# Minibinder replacements against a Pseudomonas aeruginosa glycosyltransferase family A protein

Target sequence: MGVDVSILMPVYNEVLHLEEALQSISEQGEKLSIEVVCVDDFSTDGTWQLMEQLRNKYNFLKCYKNEKKGKNNAFNFAYERSSGGVVVLLAGDDKLVPNTLRARVDPVLDQDENFITLCKYL

Starting binder: QSQKDKELIKELEKIVNSVRPPGPIMPLSLLKAIFEIYEIEKSKKEPNKDIISVIDRFYDKAGGPYQ

Co-folded model of the target and the binder:
Amino acid sequence: MGVDVSILMPVYNEVLHLEEALQSISEQGEKLSIEVVCVDDFSTDGTWQLMEQLRNKYNFLKCYKNEKKGKNNAFNFAYERSSGGVVVLLAGDDKLVPNTLRARVDPVLDQDENFITLCKYL
Amino acid sequence: QSQKDKELIKELEKIVNSVRPPGPIMPLSLLKAIFEIYEIEKSKKEPNKDIISVIDRFYDKAGGPYQ
């Protein structure tokens, strides 16, 4: 079975908050396959080293270094490496409320009508 | 700007208005479309600044500021 949700997580100098963000994701409950695509945007405060340590604690965590400075570039980098049908854009200092993500996923999958409109402009 | 551009901006504004941080959620296909429109527009000889601006606001609202 594939990944249900890819959480796209740019981080820049979040050594103090990153673990809380990841812990909130681990608290989203069973029956939801989550990957976190975490992209370090040239941090200088030990965030990258912390990311590498946290891979041992959180098996959903994928860690990358950004190739071009900038939050939008980090989101793009993460999006290109994501496999979920649904994405969540979450900065490394933000948290999710426990056990809420499954309920949010199902309605998003049913929203094709509004979002298909953009494809007409490609 | 063309009528097609005006319609696109209106649809993008709806998306920006619907974004609810922290952790907005959307189909991957929507994010892909937004990114592709953004890159196409940026590659033009004379990009429509209003298209660039609304997509910039999408990323700012969706991802929030660092820190």

All structures here are predicted, and every binding outcome is computed from their interfaces rather than measured.

## The first helix, the strand and the loops

Trial 1 introduces E11L in the binder's first helix and leaves predicted affinity essentially unchanged. Glu11 rests against target Thr117, and leucine also reaches target Leu118. Binder Leu12 loses its own contact with Leu118, which may offset the gain. The starting design remains the running best.

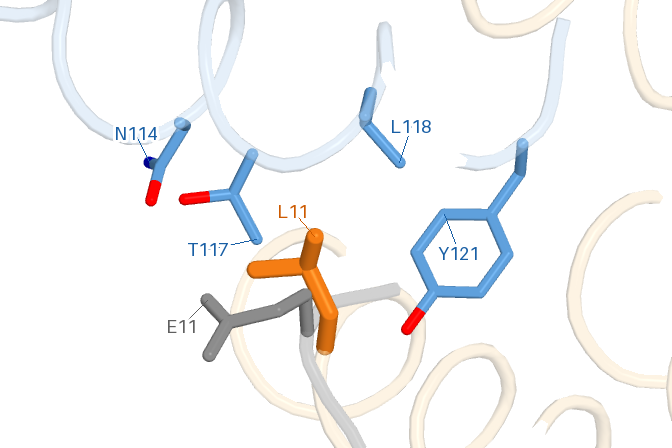
E11L near target Thr117 and Leu118, with the old side chain gray, the new one orange and target residues blue. The close-ups each come from a single predicted structure, whose polar contacts are dashed; the text goes by what most predictions agree on, which may be fewer bonds.

Trial 2 makes P24F in the binder's strand, and predicted affinity increases. Both proline and phenylalanine touch target Leu89 and share a backbone hydrogen bond with it. The gains lie in the preceding loop: binder Arg20 bonds through its backbone to target Arg104, and binder Pro22 meets target Lys95 and Leu96. Removing proline's backbone constraint may let this segment settle better. P24F is carried forward.

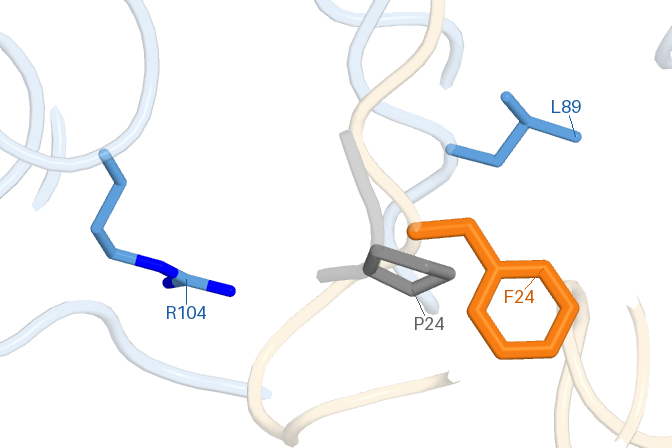
P24F with target Leu89 and Arg104.

Trial 3 combines P21I, I40V and G64N, which the calculation strongly disfavors. Originally, loop residue Pro21 grazes target Arg104, Ile40 in the second helix grazes target Leu122, and the backbone of Gly64 in the terminal loop bonds to target Lys71. The variant cannot be placed reliably. Losing proline or glycine could reshape a loop, but no single cause is isolated.

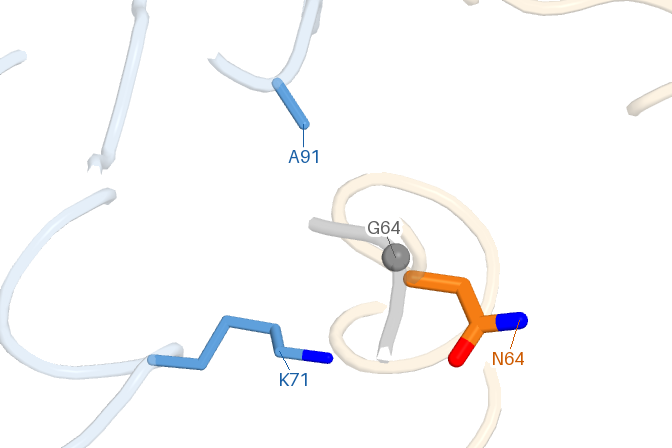
G64N with target Lys71 and Ala91.

With L8T, M26Y and L28I in trial 4, the modelled interface deteriorates sharply, leaving no dependable pose. Binder Leu8 had met target Tyr121, and Met26 had paired with the backbone of target Val87. Leu28, which starts the second helix, had touched target Tyr79 and Val87 and bonded to Gly85. Threonine and isoleucine branch close to the backbone and may fit these helical sites poorly.

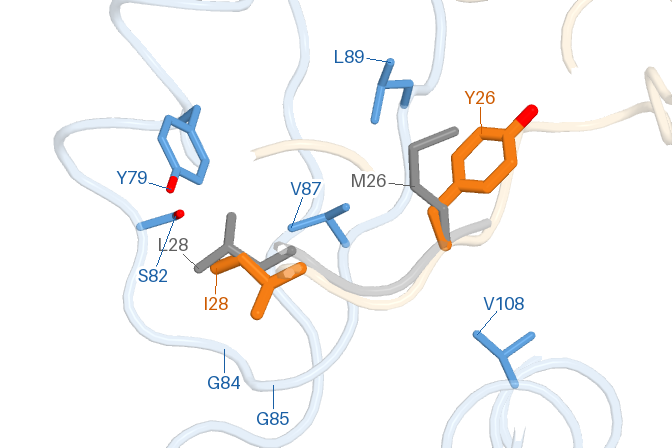
L28I and M26Y near target Tyr79, Gly85, Val87 and Leu89.

## The helical faces

Trial 5 tests Y38F in the second helix, with no appreciable change in predicted affinity. Either ring lies against target Asn72, suggesting that the hydroxyl contributes little. Tyr38 is retained.

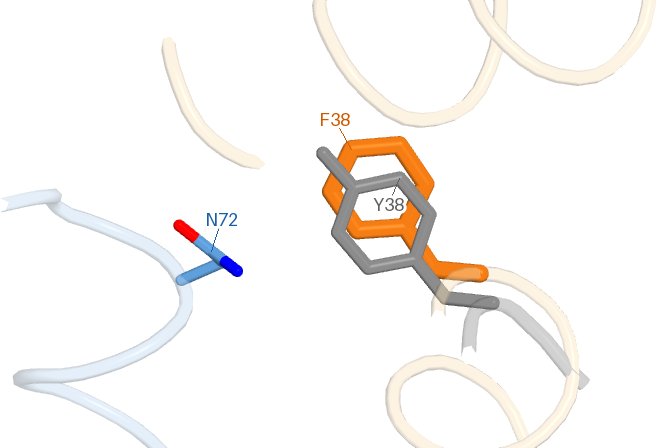
Y38F beside target Asn72.

The trial 6 variant, carrying S29M, E36A and A62K, is predicted to bind much more weakly. In the second helix, position 29 still meets target Phe115 and position 36 still brushes Leu122. In the third, Ala62 had nestled against target Phe75 and Leu89, whereas lysine finds no stable partner. A long, charged side chain plausibly suits this nonpolar site poorly, although the other replacements may contribute.

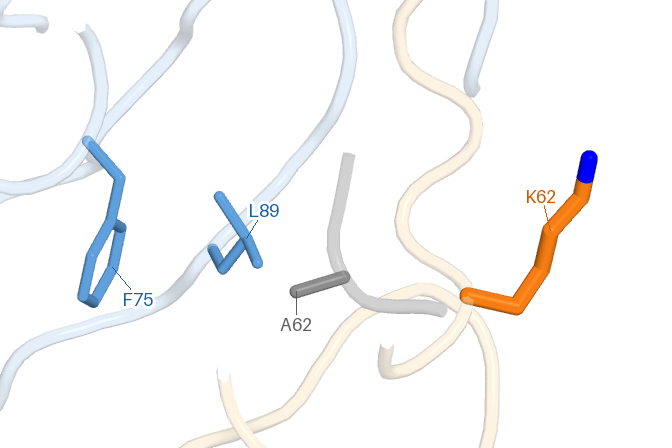
A62K with target Phe75 and Leu89.

In trial 7, F35A in the second helix is favored by the calculation. Phenylalanine touches target Asn76 and Tyr79, while alanine keeps only Tyr79. The contacts do not explain the improvement, though the rigid ring may have fitted awkwardly. F35A joins P24F in the running best.

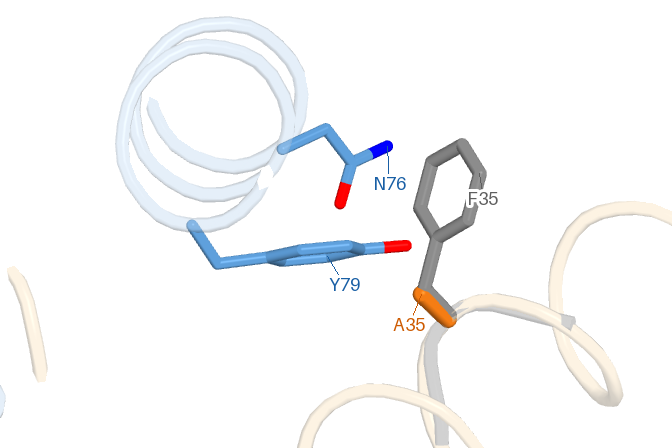
F35A with target Asn76 and Tyr79.

Predicted affinity decreases in trial 8, which combines L8K, E11Q and A62S. In the first helix, Lys8 stays against target Tyr121, and position 11 shifts from target Thr117 to Leu118. Ser62 keeps alanine's contacts and adds a backbone bond to target Lys71. However, binder Leu12, Phe24 and Ala33 lose nonpolar contacts, which may outweigh that bond.

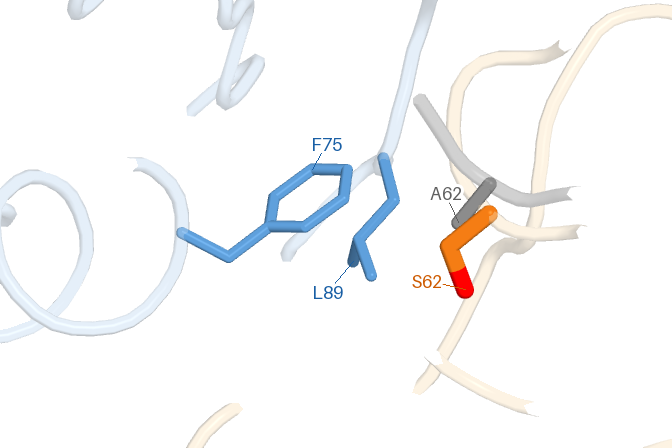
A62S with target Phe75 and Leu89.

Trial 9 makes the single replacement L31N, and predicted affinity falls steeply. From the second helix, Leu31 contacts a hydrophobic patch formed by target Tyr79, Val87 and Leu89. With asparagine, no reliable complex emerges. Burying a polar amide there would cost hydration with little compensation, so this leucine appears to be an anchor.

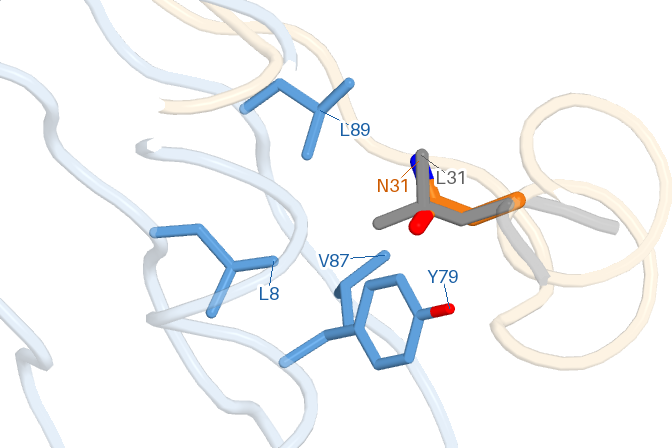
L31N, superimposed on the earlier design's pose, with target Leu8, Tyr79, Val87 and Leu89.

E7M, K32F and Q67S together are strongly disfavored by the calculation in trial 10. Beforehand, Glu7 in the first helix meets target Tyr121, Lys32 in the second lies along target Tyr79, and terminal Gln67 has no consistent partner. The variant's position on the target is uncertain, so contacts cannot show which replacement is responsible.

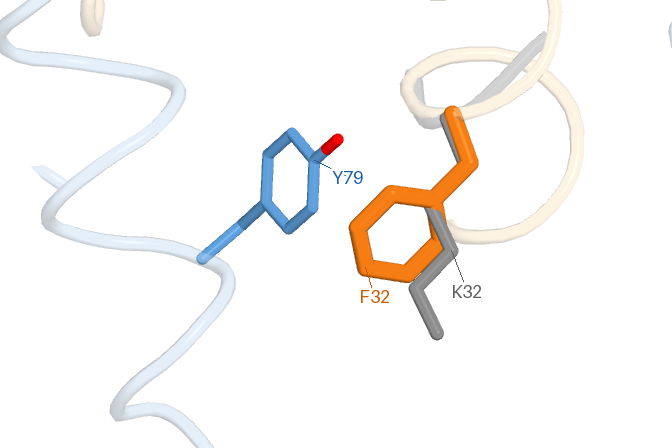
K32F, superimposed on the earlier design's pose, beside target Tyr79.

## The strand and its junction with the second helix

Trial 11 brings in P27S, A35L and S43K, and the modelled interface deteriorates. At the strand's end, Pro27 touches target Val108, whereas serine hydrogen-bonds to target Asp112. Leu35 keeps alanine's Tyr79 contact, and position 43, farther along the second helix, remains unengaged. Binder Ile25 also loses Val108, and Leu31 loses Leu89, suggesting that the new polar bonding does not repay the lost hydrophobic contact.

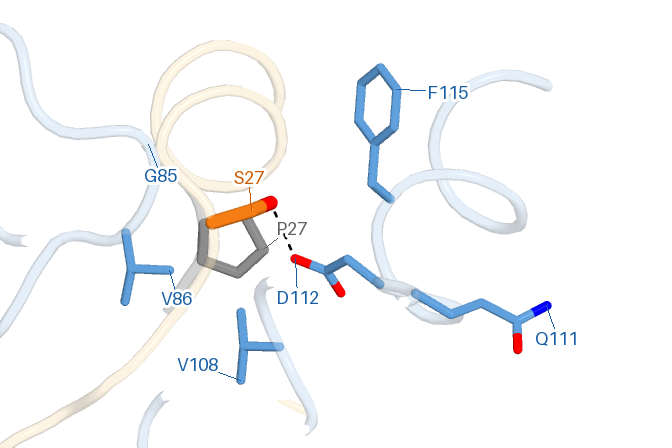
P27S with target Val108, Gln111, Asp112 and Phe115.

Predicted affinity drops greatly with F24A, L28F and F58E in trial 12. Ala24 preserves the backbone bond to target Leu89 but gives up side-chain contact. Phe58 in the third helix also touches Leu89, and glutamate there has no lasting partner. Phe28 retains leucine's contacts and lies closer against target Gly85. Uncovering Leu89 is a plausible cause, though not an isolated one.

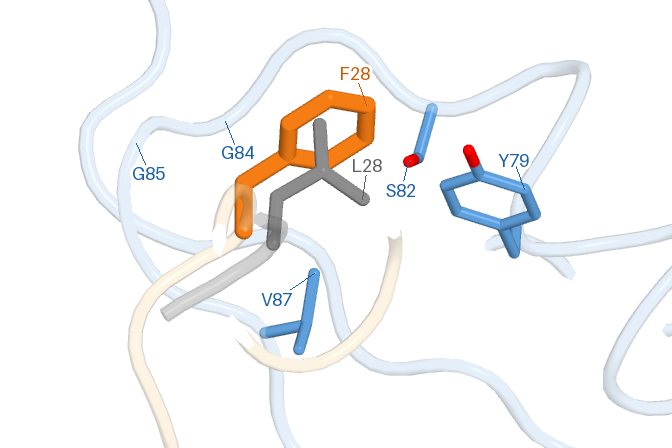
L28F with target Tyr79, Gly85 and Val87.

Trial 13 combines F24N, L28N and Y66F and is predicted to bind far more weakly. Asn24 keeps only the backbone bond to target Leu89. Asn28 gains hydrogen bonds to target Ser82 and Gly84 but leaves Tyr79. In the terminal loop, Tyr66 hydrogen-bonds to target Asp41 and touches Tyr12. Phenylalanine, lacking the hydroxyl, loses both while staying by target Lys71 and meeting Pro10. Any of these losses could matter.

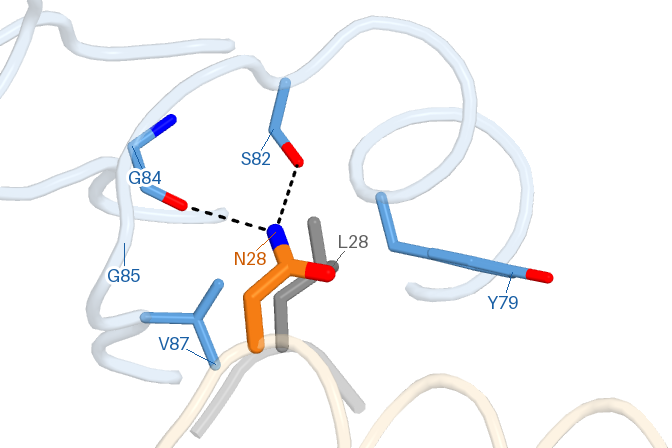
L28N with target Tyr79, Ser82, Gly84 and Gly85.

In trial 14, L28K, A35M and I40K improve the modelled interface. Lys28 preserves leucine's contacts with target Tyr79, Gly85 and Val87 while adding hydrogen bonds to Ser82. Unlike asparagine, lysine offers a long hydrocarbon stem as well as a polar tip. Met35 regains target Asn76, so position 35 evidently need not be tiny. Lys40 bonds to the backbone of target Leu122, which isoleucine only skimmed. All three enter the running best, with their separate contributions unresolved.

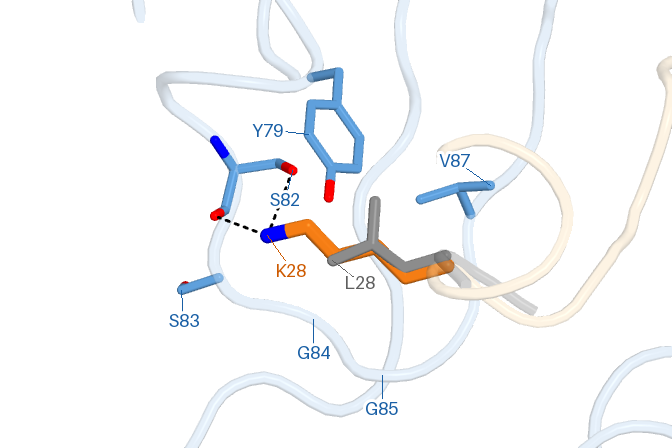
L28K with target Tyr79, Ser82, Gly85 and Val87.

F24R alone lowers predicted affinity in trial 15. Arginine maintains the strand's backbone bond but loses side-chain contact with target Leu89, as alanine and asparagine did. A salt bridge between binder Asp60 and target Lys71 also disappears. The position seems to prefer a bulky nonpolar residue to a charged one.

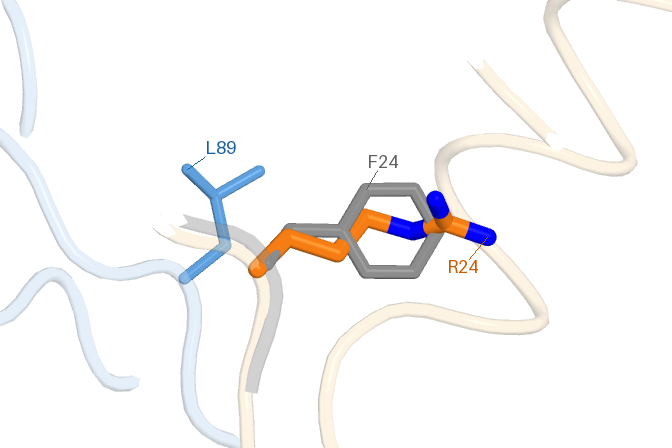
F24R beside target Leu89.

## The loop before the strand and the adjoining helices

The calculation heavily disfavors trial 16, comprising P22A, F58Y and A62G. Ala22 keeps the loop's backbone bond to target Arg104 but loses proline's contacts with Asp94 and Leu96. Tyr58 only grazes target Leu89. Gly62 trades contact with target Phe75 and Leu89 for a backbone bond to Ala91. Binder Leu31 also leaves Leu89, so reduced hydrophobic coverage is again a likely explanation.

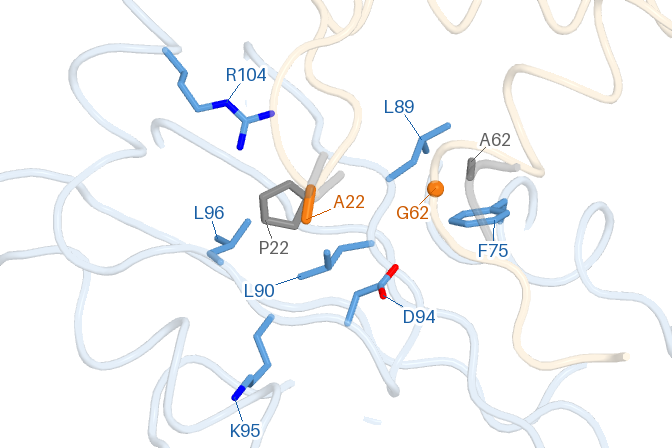
P22A and A62G with target Phe75, Leu89, Asp94, Leu96 and Arg104.

Trial 17 introduces S29A early in the second helix, and predicted affinity holds about steady. Both small residues touch target Phe115, suggesting that the hydroxyl is dispensable. Binder Phe24 loses its side-chain contact with Leu89, and Lys40 its bond to Leu122, without evident cost. Ser29 stays.

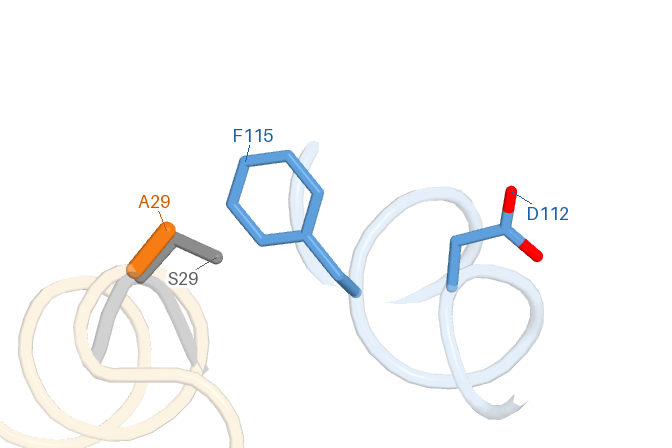
S29A with target Asp112 and Phe115.

With V19L, A33V and E36L, the trial 18 variant is predicted to bind more tightly. Loop position 19 has no persistent target contact either way. In the second helix, Val33 extends alanine's contacts with target Phe115 and Leu118 to Cys119 and Leu122. Leu36 rests against Leu122, which glutamate only brushed. Fuller coverage of this hydrophobic surface probably helps, although the replacements are not tested separately. All three are kept.

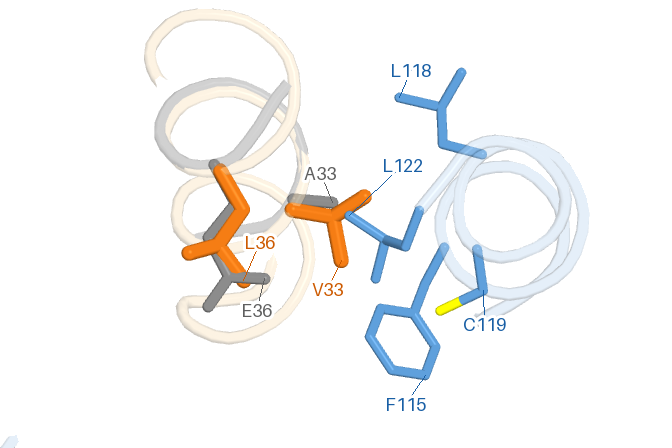
A33V and E36L with target Phe115, Leu118, Cys119 and Leu122.

## The overall interface

The trial 18 design is the best overall, carrying V19L, P24F, L28K, A33V, F35M, E36L and I40K. Its interface is confidently modelled, and its predicted affinity is far above that of the starting binder.

Final binder: QSQKDKELIKELEKIVNSLRPPGFIMPKSLLKVIMLIYEKEKSKKEPNKDIISVIDRFYDKAGGPYQ

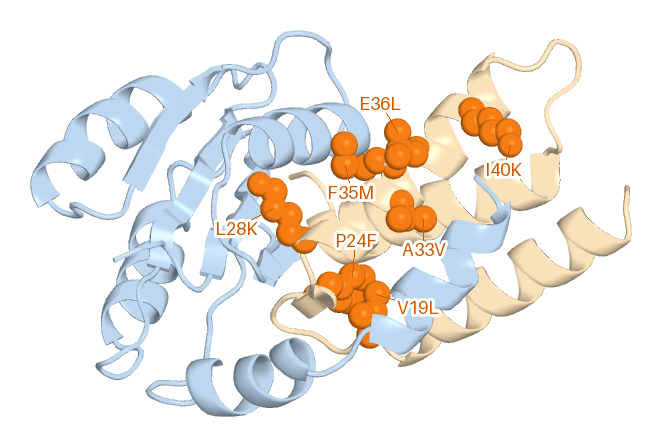
The final complex, with the target pale blue, the binder pale orange and side chains that differ from the start as orange spheres.

The predictions favor a binder whose residues 24 to 26 pair with the target strand at Val87 and Leu89, surrounded by nonpolar side chains. Binder Leu31 has the clearest individual support, with Phe58 and a small Ala62 covering the same patch. Phenylalanine is preferred to proline or arginine at position 24, although its direct Leu89 contact comes and goes and is absent from the final model.

Along the target helix from Phe115 to Tyr121 and at neighboring Leu122, the favored design presents hydrophobic residues, including binder Leu8, Leu12, Ile15, Val33 and Leu36. Near target Tyr79, it uses lysine at position 28 to combine nonpolar contact with bonding to Ser82, and accepts alanine or methionine at position 35. It also preserves binder Pro22, Pro27, Gly64 and the Tyr66 bond to target Asp41, though these are changed only in combinations.

The calculations disfavor polar or charged side chains around target Leu89, and variants that gain hydrogen bonds while surrendering hydrophobic contact.